The target is a winged helix-turn-helix transcriptional regulator from Enterobacteriaceae.

Target sequence: MAEGAKILGDRWVLLILREAFYGVTRFETMQTHTHITRQTLTTRLKTMTEMGLLRKVPYREAGARERYEYVLTDKS

Starting minibinder sequence: NEEDLRILLEILKFFAKRNPGSKAGRIARKLSRKIEKILNSGDFSIKDLKTILKLLEELAKIAPKSKLFKFLLKVFKSMLKEMQQ

This is the structural model for those sequences.
Amino acid sequence: MAEGAKILGDRWVLLILREAFYGVTRFETMQTHTHITRQTLTTRLKTMTEMGLLRKVPYREAGARERYEYVLTDKS
Amino acid sequence: NEEDLRILLEILKFFAKRNPGSKAGRIARKLSRKIEKILNSGDFSIKDLKTILKLLEELAKIAPKSKLFKFLLKVFKSMLKEMQQ
């Protein structure tokens, strides 16, 4: 069994990190800026949250259903 | 590969700007200058990648609570592995 694909998502995580450093927190904005597929972006945000690079923050606009933002965890 | 360096450069500049007097900030600026030189020359080699990894390892030691540098180290170790094929 060959599992050589495990590393292939790391470029996309770098792109997401760049977005987060520039203050982008919302899924759809990240997708528009990076052109990452919805499926890949979903997977990478989940992984980055589990690793502790991002935290998932609920937000709500008036009259809208609850949504989530992804915010850098502060380090330095 | 070159785009990954540009992303790393942006992250390091942000970090250095927020930590101007610290040892980690000084190393981040050193790494930023190395990356700028690579990008300006257009040559990105395995030797350059190993230099970047060495400086990232140093940053991770100095800021052990930082998940950012440990993560960046992982990413660029994966890149080195791919380039050596």

Every structure and outcome here is a computed prediction, and none has been measured at the bench.

The first mutant changes binder Lys65 to Gln and Leu68 to Ile. Lys65, in a loop, grazes target Lys75, while Leu68, on helix 4, rests against target Phe21. Carrying both, the binder is about unchanged in predicted binding, so the starting design remains the baseline. The pose shifts and Ile68 reaches target Leu17 as well as Phe21, but binder Ile7 leaves target Arg18, so gains and losses may cancel.

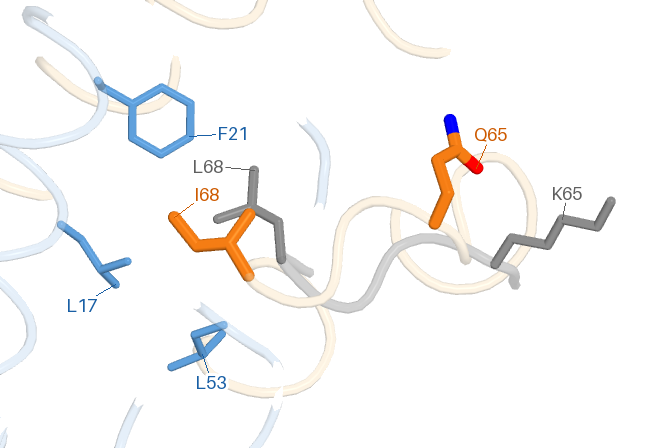
Leu68 to Ile and Lys65 to Gln, with old side chains gray, new ones orange, and target Leu17, Phe21 and Leu53 blue. The close-ups each come from a single predicted structure, whose polar contacts are dashed; the description keeps to bonds found in a majority of the models.

On helix 1, the next mutant takes Glu10 to Asp, Ile11 to Val and Phe14 to Ile. Glu10 salt-bridges target Arg18 and touches Tyr22, Ile11 meets target Leu17 and Phe21, and Phe14 shares that Phe21. The modelled interaction is essentially unaffected, and the baseline stays. The salt bridge survives and Ile14 gains target Tyr22, but the shortened residues 10 and 11 lose target Tyr22 and Leu17, respectively.

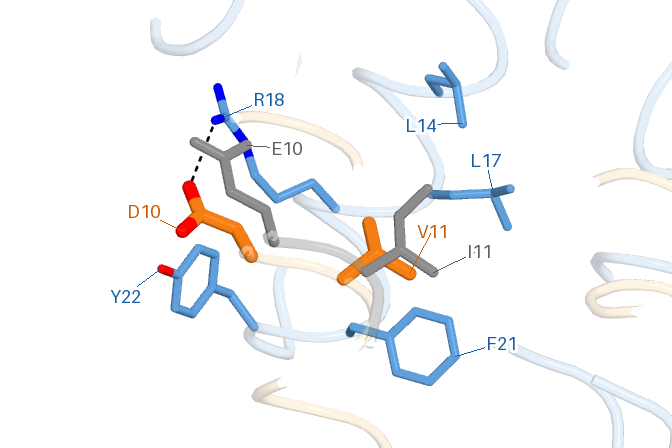
Ile11 to Val and Glu10 to Asp near target Leu17, Arg18, Phe21 and Tyr22, with the old binder overlaid on the new pose.

Phe14 to Ile now comes alone, removing a ring that leans on target Phe21. Once it is made, the predicted interaction is strengthened, and this becomes the baseline. In a shifted pose, Ile14 contacts both Phe21 and Tyr22 of the target. A compact, branched side chain seems to fit these rings better, a benefit the two accompanying substitutions probably offset before.

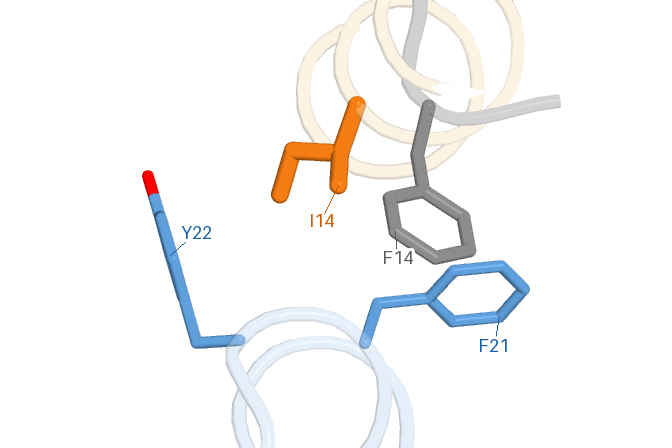
Phe14 to Ile beside target Phe21 and Tyr22.

Next come Asn40 to Arg, Lys67 to Val and Phe71 to Tyr. Asn40 has no stable target contact; on helix 4, Lys67 touches target Gly52 and Leu53, and Phe71 touches target Ile7, Val13, Met51 and Leu53. Predicted affinity climbs, and all three are kept. Val67 adds target Met51 and a main-chain hydrogen bond with target Lys75, while Tyr71 bonds to the backbone of target Asp10. Either bond could help anchor the helix on this hydrophobic patch.

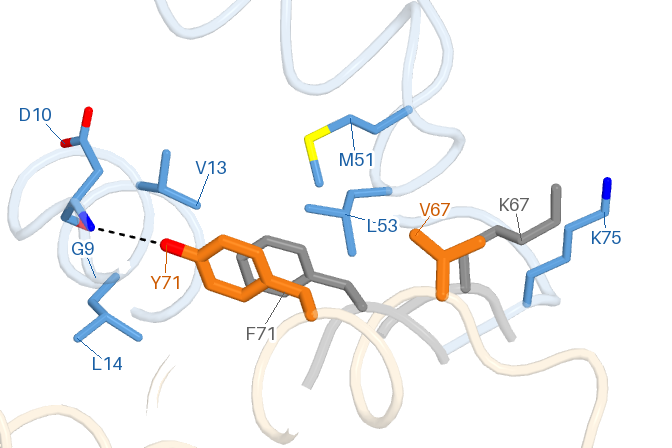
Phe71 to Tyr and Lys67 to Val among target Asp10, Val13, Met51, Leu53 and Lys75.

Another mutant combines Ile11 to Leu, Phe15 to Met and Ser78 to Ala. Ile11 sits against target Leu17, Arg18 and Phe21, Phe15 also meets Phe21, and Ser78 has no consistent partner. The set seems unfavorable to predicted binding and is dropped. Leu11 and Met15 keep the same neighbors, but binder Asp4 and Val75 lose target Leu14 and Gly9, respectively, suggesting a subtly poorer fit.

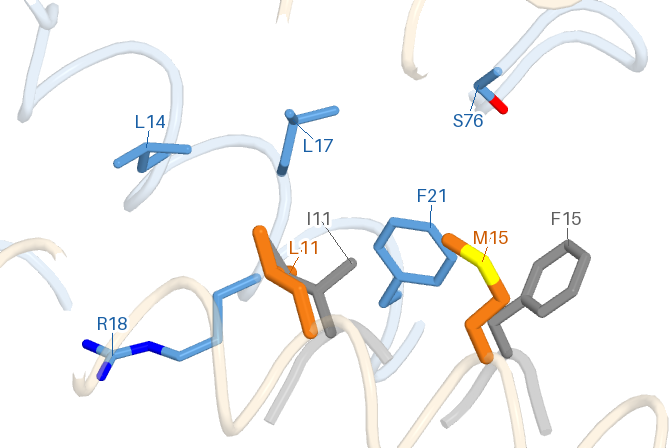
Ile11 to Leu and Phe15 to Met near target Leu17, Arg18 and Phe21.

Asp4 to Phe alters a helix 1 residue that touches target Leu14. With this substitution, recognition of the target is expected to deteriorate, so Asp4 stays. The ring reaches target Gly9 as well as Leu14, but packing is lost along helix 1, as is the bond between Val67 and target Lys75. Its bulk may unseat the rest of the interface.

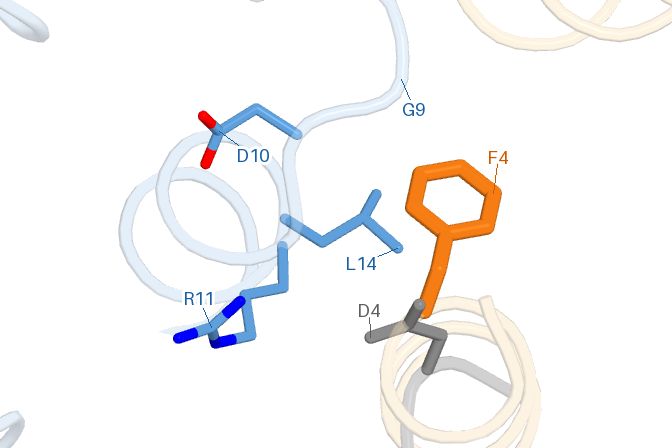
Asp4 to Phe beside target Gly9, Arg11 and Leu14.

Asp4 to Glu is then paired with Tyr71 to Phe. Asp4 touches target Leu14, while Tyr71 contacts target Val13 and Met51 and bonds to the Asp10 backbone. Carrying the pair, the binder is impaired in modelled binding, and the baseline holds. Glu4 adds target Arg11, but Phe71 loses the hydrogen bond and Val13. The missing hydroxyl is a plausible cause, though it is not tested alone.

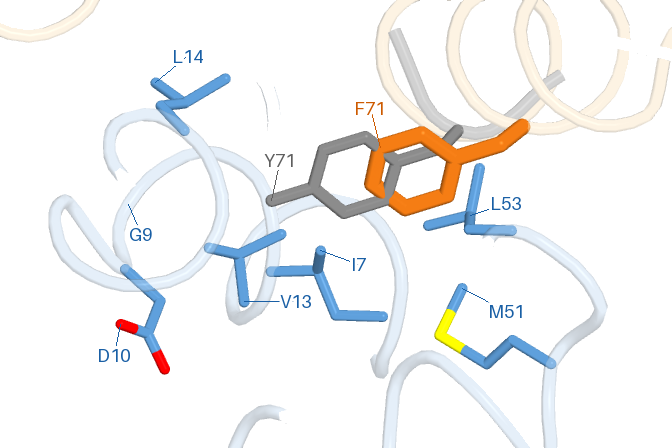
Tyr71 to Phe among target Ile7, Asp10, Val13 and Met51.

Lys65 to Glu reverses a loop charge at the edge of target Lys75. The computed interaction is largely unaffected, and the substitution is set aside. Glu65 also only skims that lysine, probably too loosely for the opposite charges to matter.

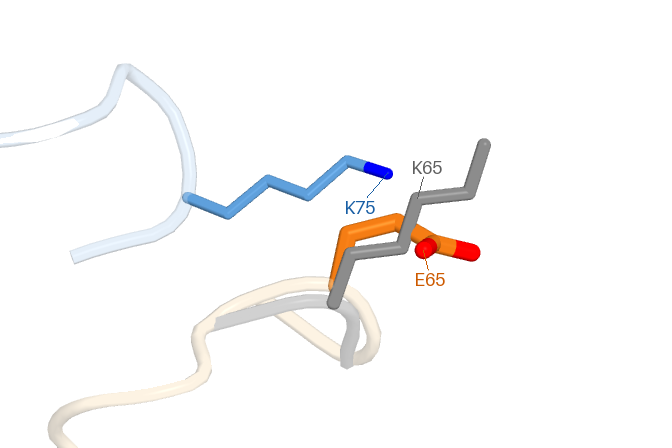
Lys65 to Glu near target Lys75.

Lys65 to Glu returns alongside Glu10 to Gln and Phe15 to Trp. Here Glu10 salt-bridges target Arg18 and hydrogen-bonds to target Tyr22, and Phe15 lies on target Phe21. Once these are made, the predicted interaction is strengthened, and all three carry forward. Gln10 holds target Arg18 through a hydrogen bond, and Trp15 keeps Phe21 while bonding to the backbone of target Ser76. Since Glu65 alone was neutral, the helix 1 changes likely account for the gain.

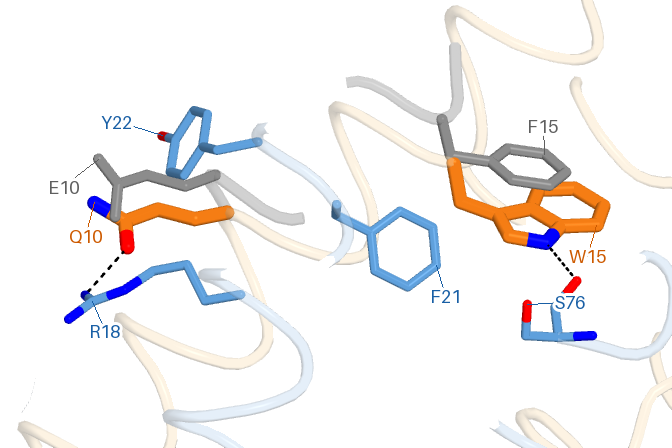
Glu10 to Gln and Phe15 to Trp with target Arg18, Phe21, Tyr22 and Ser76.

The next mutant takes binder Ile7 to Phe, Phe44 to Tyr and Glu82 to Thr. Ile7 nestles among target Leu14, Leu15 and Arg18, Phe44 brushes the target's own Ile7, and Glu82 has no stable contact. Predicted affinity falls sharply, and the mutant is discarded. No reliable pose emerges, so contacts cannot explain the loss, though a ring at position 7 may be too large.

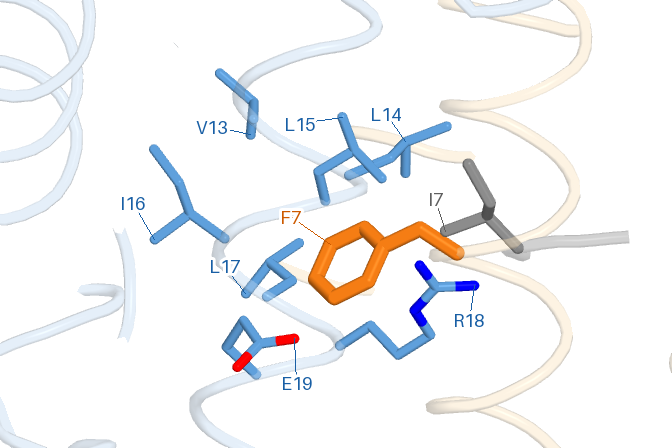
Ile7 to Phe, overlaid on the earlier pose, near target Leu14, Leu15 and Arg18.

Asp4 to Ile comes with Ser32 to Ile. In this baseline Asp4 touches target Leu8 and salt-bridges target Arg11, while Ser32, on helix 2, makes no lasting contact. The pair appears favorable to predicted binding and is adopted. Ile4 settles on target Leu14, binder Glu3 lies against Arg11, and Leu68 gains a main-chain bond with target Lys75. Ile32 remains out of contact, so aliphatic packing at position 4 is the likelier explanation.

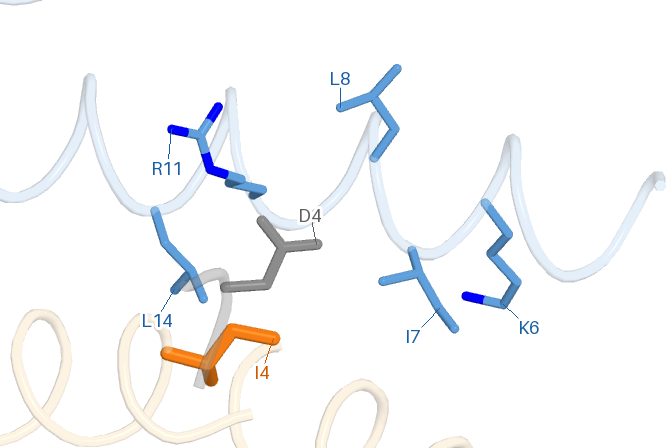
Asp4 to Ile beside target Leu8, Arg11 and Leu14.

Now binder Ile7 goes to Val, Arg18 to Leu and Val67 to Tyr. Ile7 contacts target Leu14, Leu15 and Arg18; the binder's Arg18 bonds to the backbone of target Phe21; and Val67 meets target Leu53 and Lys75. Recognition is expected to deteriorate badly, and none is kept. Val7 retains its partners and Tyr67 reaches target Met51, but Leu18 disengages and Leu68 loses its bond with Lys75. Those lost hydrogen bonds may explain part of the drop.

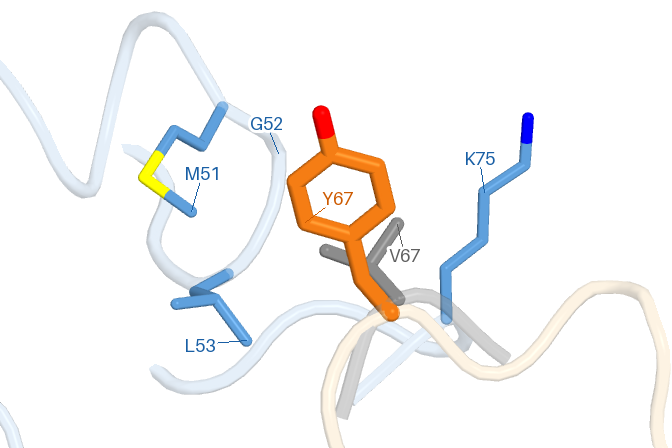
Val67 to Tyr among target Met51, Gly52, Leu53 and Lys75.

Val67 to Tyr is also tried with Ile11 to Phe and Ser66 to Gln. Ile11 lies among target Leu17, Arg18 and Phe21, and Ser66 grazes target Lys75, which Val67 holds. Carrying these, the binder is severely impaired in predicted binding, so the baseline stands. It cannot be placed with confidence; crowding at 11 or 67 is a reasonable guess.

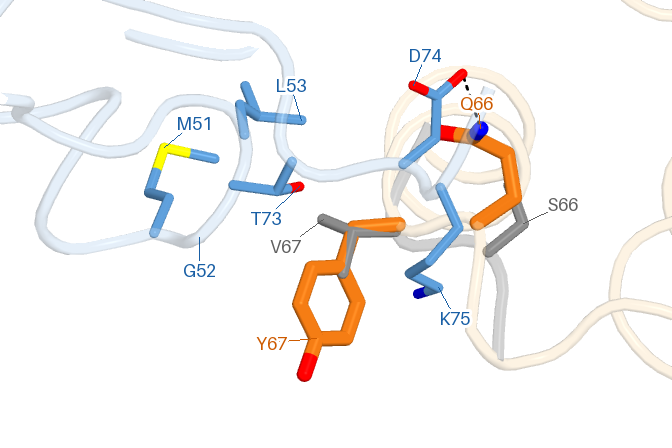
Val67 to Tyr and Ser66 to Gln near target Leu53, Asp74 and Lys75.

Binder Ile7 to Met, Ile11 to Val and Glu82 to Gln follow. Both isoleucines touch target Arg18 and its hydrophobic neighbors, and Glu82 sits near the like-charged target Glu3. The modelled interaction suffers greatly, and the set is dropped. Met7 trades target Arg18 for Arg11, Val11 keeps its partners, Gln82 meets target Ile7, and Leu68 loses its main-chain bond. Val11 appeared earlier in a neutral mutant, so suspicion leans toward the long, flexible methionine.

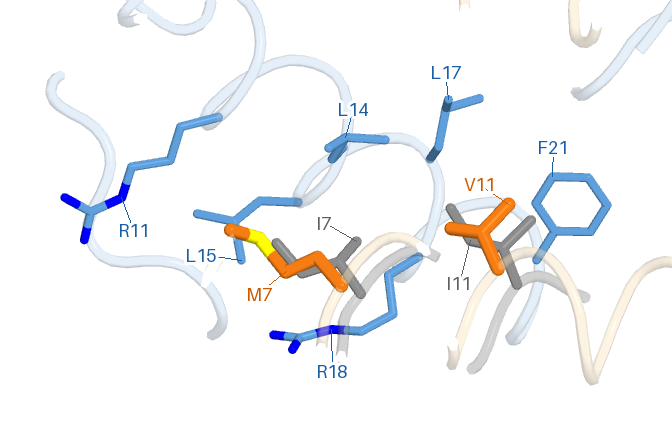
Ile11 to Val and Ile7 to Met with target Arg11, Leu14, Arg18 and Phe21.

Another mutant takes Ile14 to Phe, Ser66 to Gly and Leu72 to Val in the binder. Ile14 spans target Phe21 and Tyr22, while Ser66 and Leu72 lightly touch target Lys75 and Leu14, respectively. Predicted affinity drops steeply, leaving the baseline in place. There is no dependable pose to inspect. Phe14 was already the poorer choice, and glycine may also loosen the loop.

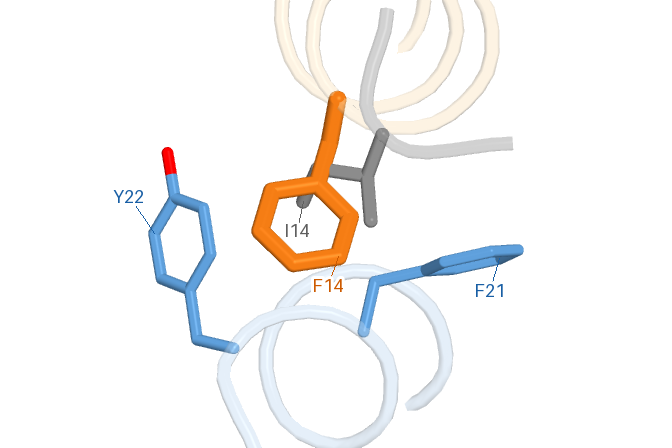
Ile14 to Phe beside target Phe21 and Tyr22.

Next are binder Leu8 to Ile, Ile14 to Val and Ser78 to Arg. Leu8 has no steady partner, Ile14 covers target Phe21 and Tyr22, and Ser78 just reaches target Lys6. Together they seem favorable to predicted binding and form the new baseline. Ile8 picks up target Leu14, although Ile4 lets it go, and Val14 keeps both rings. Arg78 lies along Lys6 and salt-bridges target Asp10. Both the packing and the charge pair may contribute.

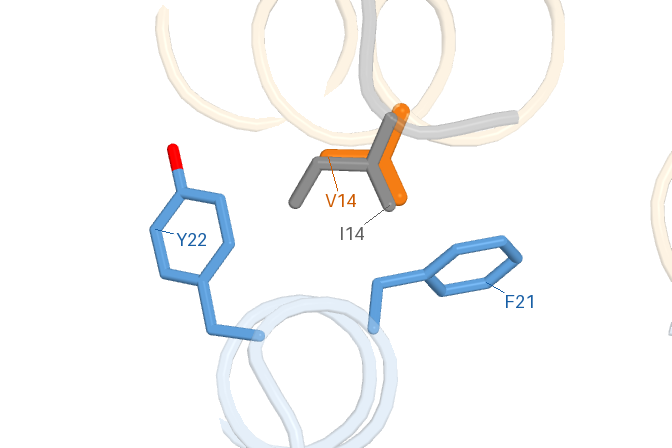
Ile14 to Val against target Phe21 and Tyr22.

Binder Ile7 to Leu changes the branching against target Leu14, Leu15 and Arg18. Recognition is expected to continue much as before, and Ile7 stays. Leucine keeps the same partners, suggesting that this site accepts either aliphatic shape at this size.

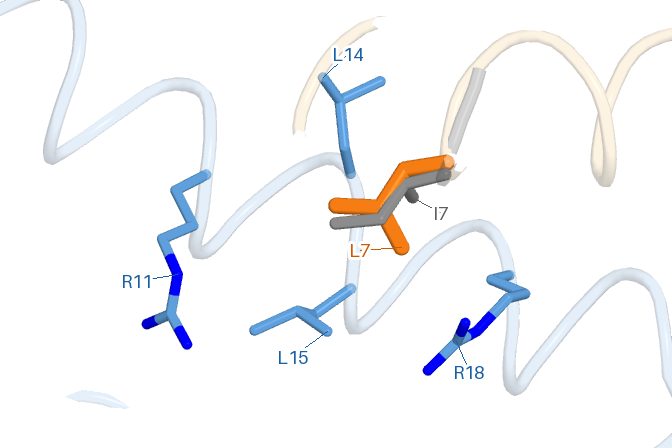
Ile7 to Leu among target Arg11, Leu14, Leu15 and Arg18.

Binder Glu3 to Asn replaces a residue that salt-bridges target Arg11. Carrying it, the binder is about unchanged in predicted binding, so Glu3 is retained. Asn3 scarcely reaches Arg11, but binder Glu2 now forms a backbone hydrogen bond with it and salt-bridges target Arg18, perhaps compensating.

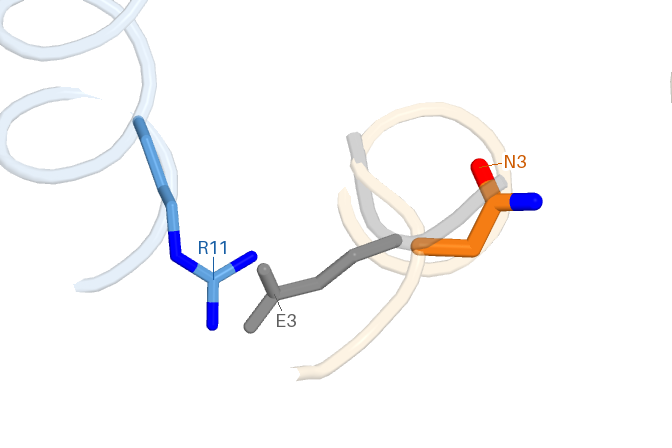
Glu3 to Asn beside target Arg11.

The best design overall is the mutant that introduces Ile8, Val14 and Arg78. It also inherits Ile4, Gln10, Trp15, Ile32, Arg40, Glu65, Val67 and Tyr71. Its interface is confidently modelled, and its predicted binding is far better than the starting design's.

Final sequence: NEEILRIILQILKVWAKRNPGSKAGRIARKLIRKIEKILRSGDFSIKDLKTILKLLEELAKIAPESVLFKYLLKVFKRMLKEMQQ

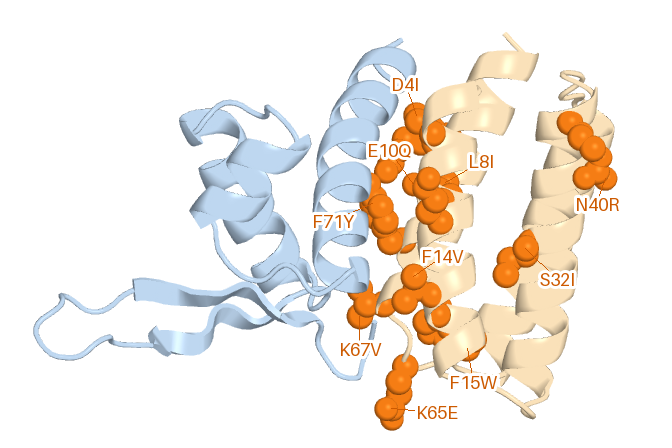
The final complex, with the target pale blue, the binder pale orange and side chains that differ from the start as orange spheres.

Against this target, the predictions favor moderately sized, branched aliphatic residues along binder helix 1, facing target Leu14, Leu15, Leu17, Phe21 and Tyr22: Ile at 4, 8 and 11, Ile or Leu at 7, and Ile or Val at 14. Around them, binder Gln10 hydrogen-bonds to target Arg18, while binder Trp15 and Arg18 engage the ring and backbone of target Phe21.

On helix 4, they favor Val67 and Leu68, whose main chain pairs with target Lys75, and Tyr71 and Arg78, which offer target Asp10 a hydrogen bond and a positive charge. Most of these preferences come from combined substitutions, so individual credit is uncertain. The predictions argue most clearly against Phe at 4 or 14, and more tentatively against aromatics at 7, 11 or 67, Met or Val at 7, and giving up the hydrogen bonds of binder Arg18 and Tyr71.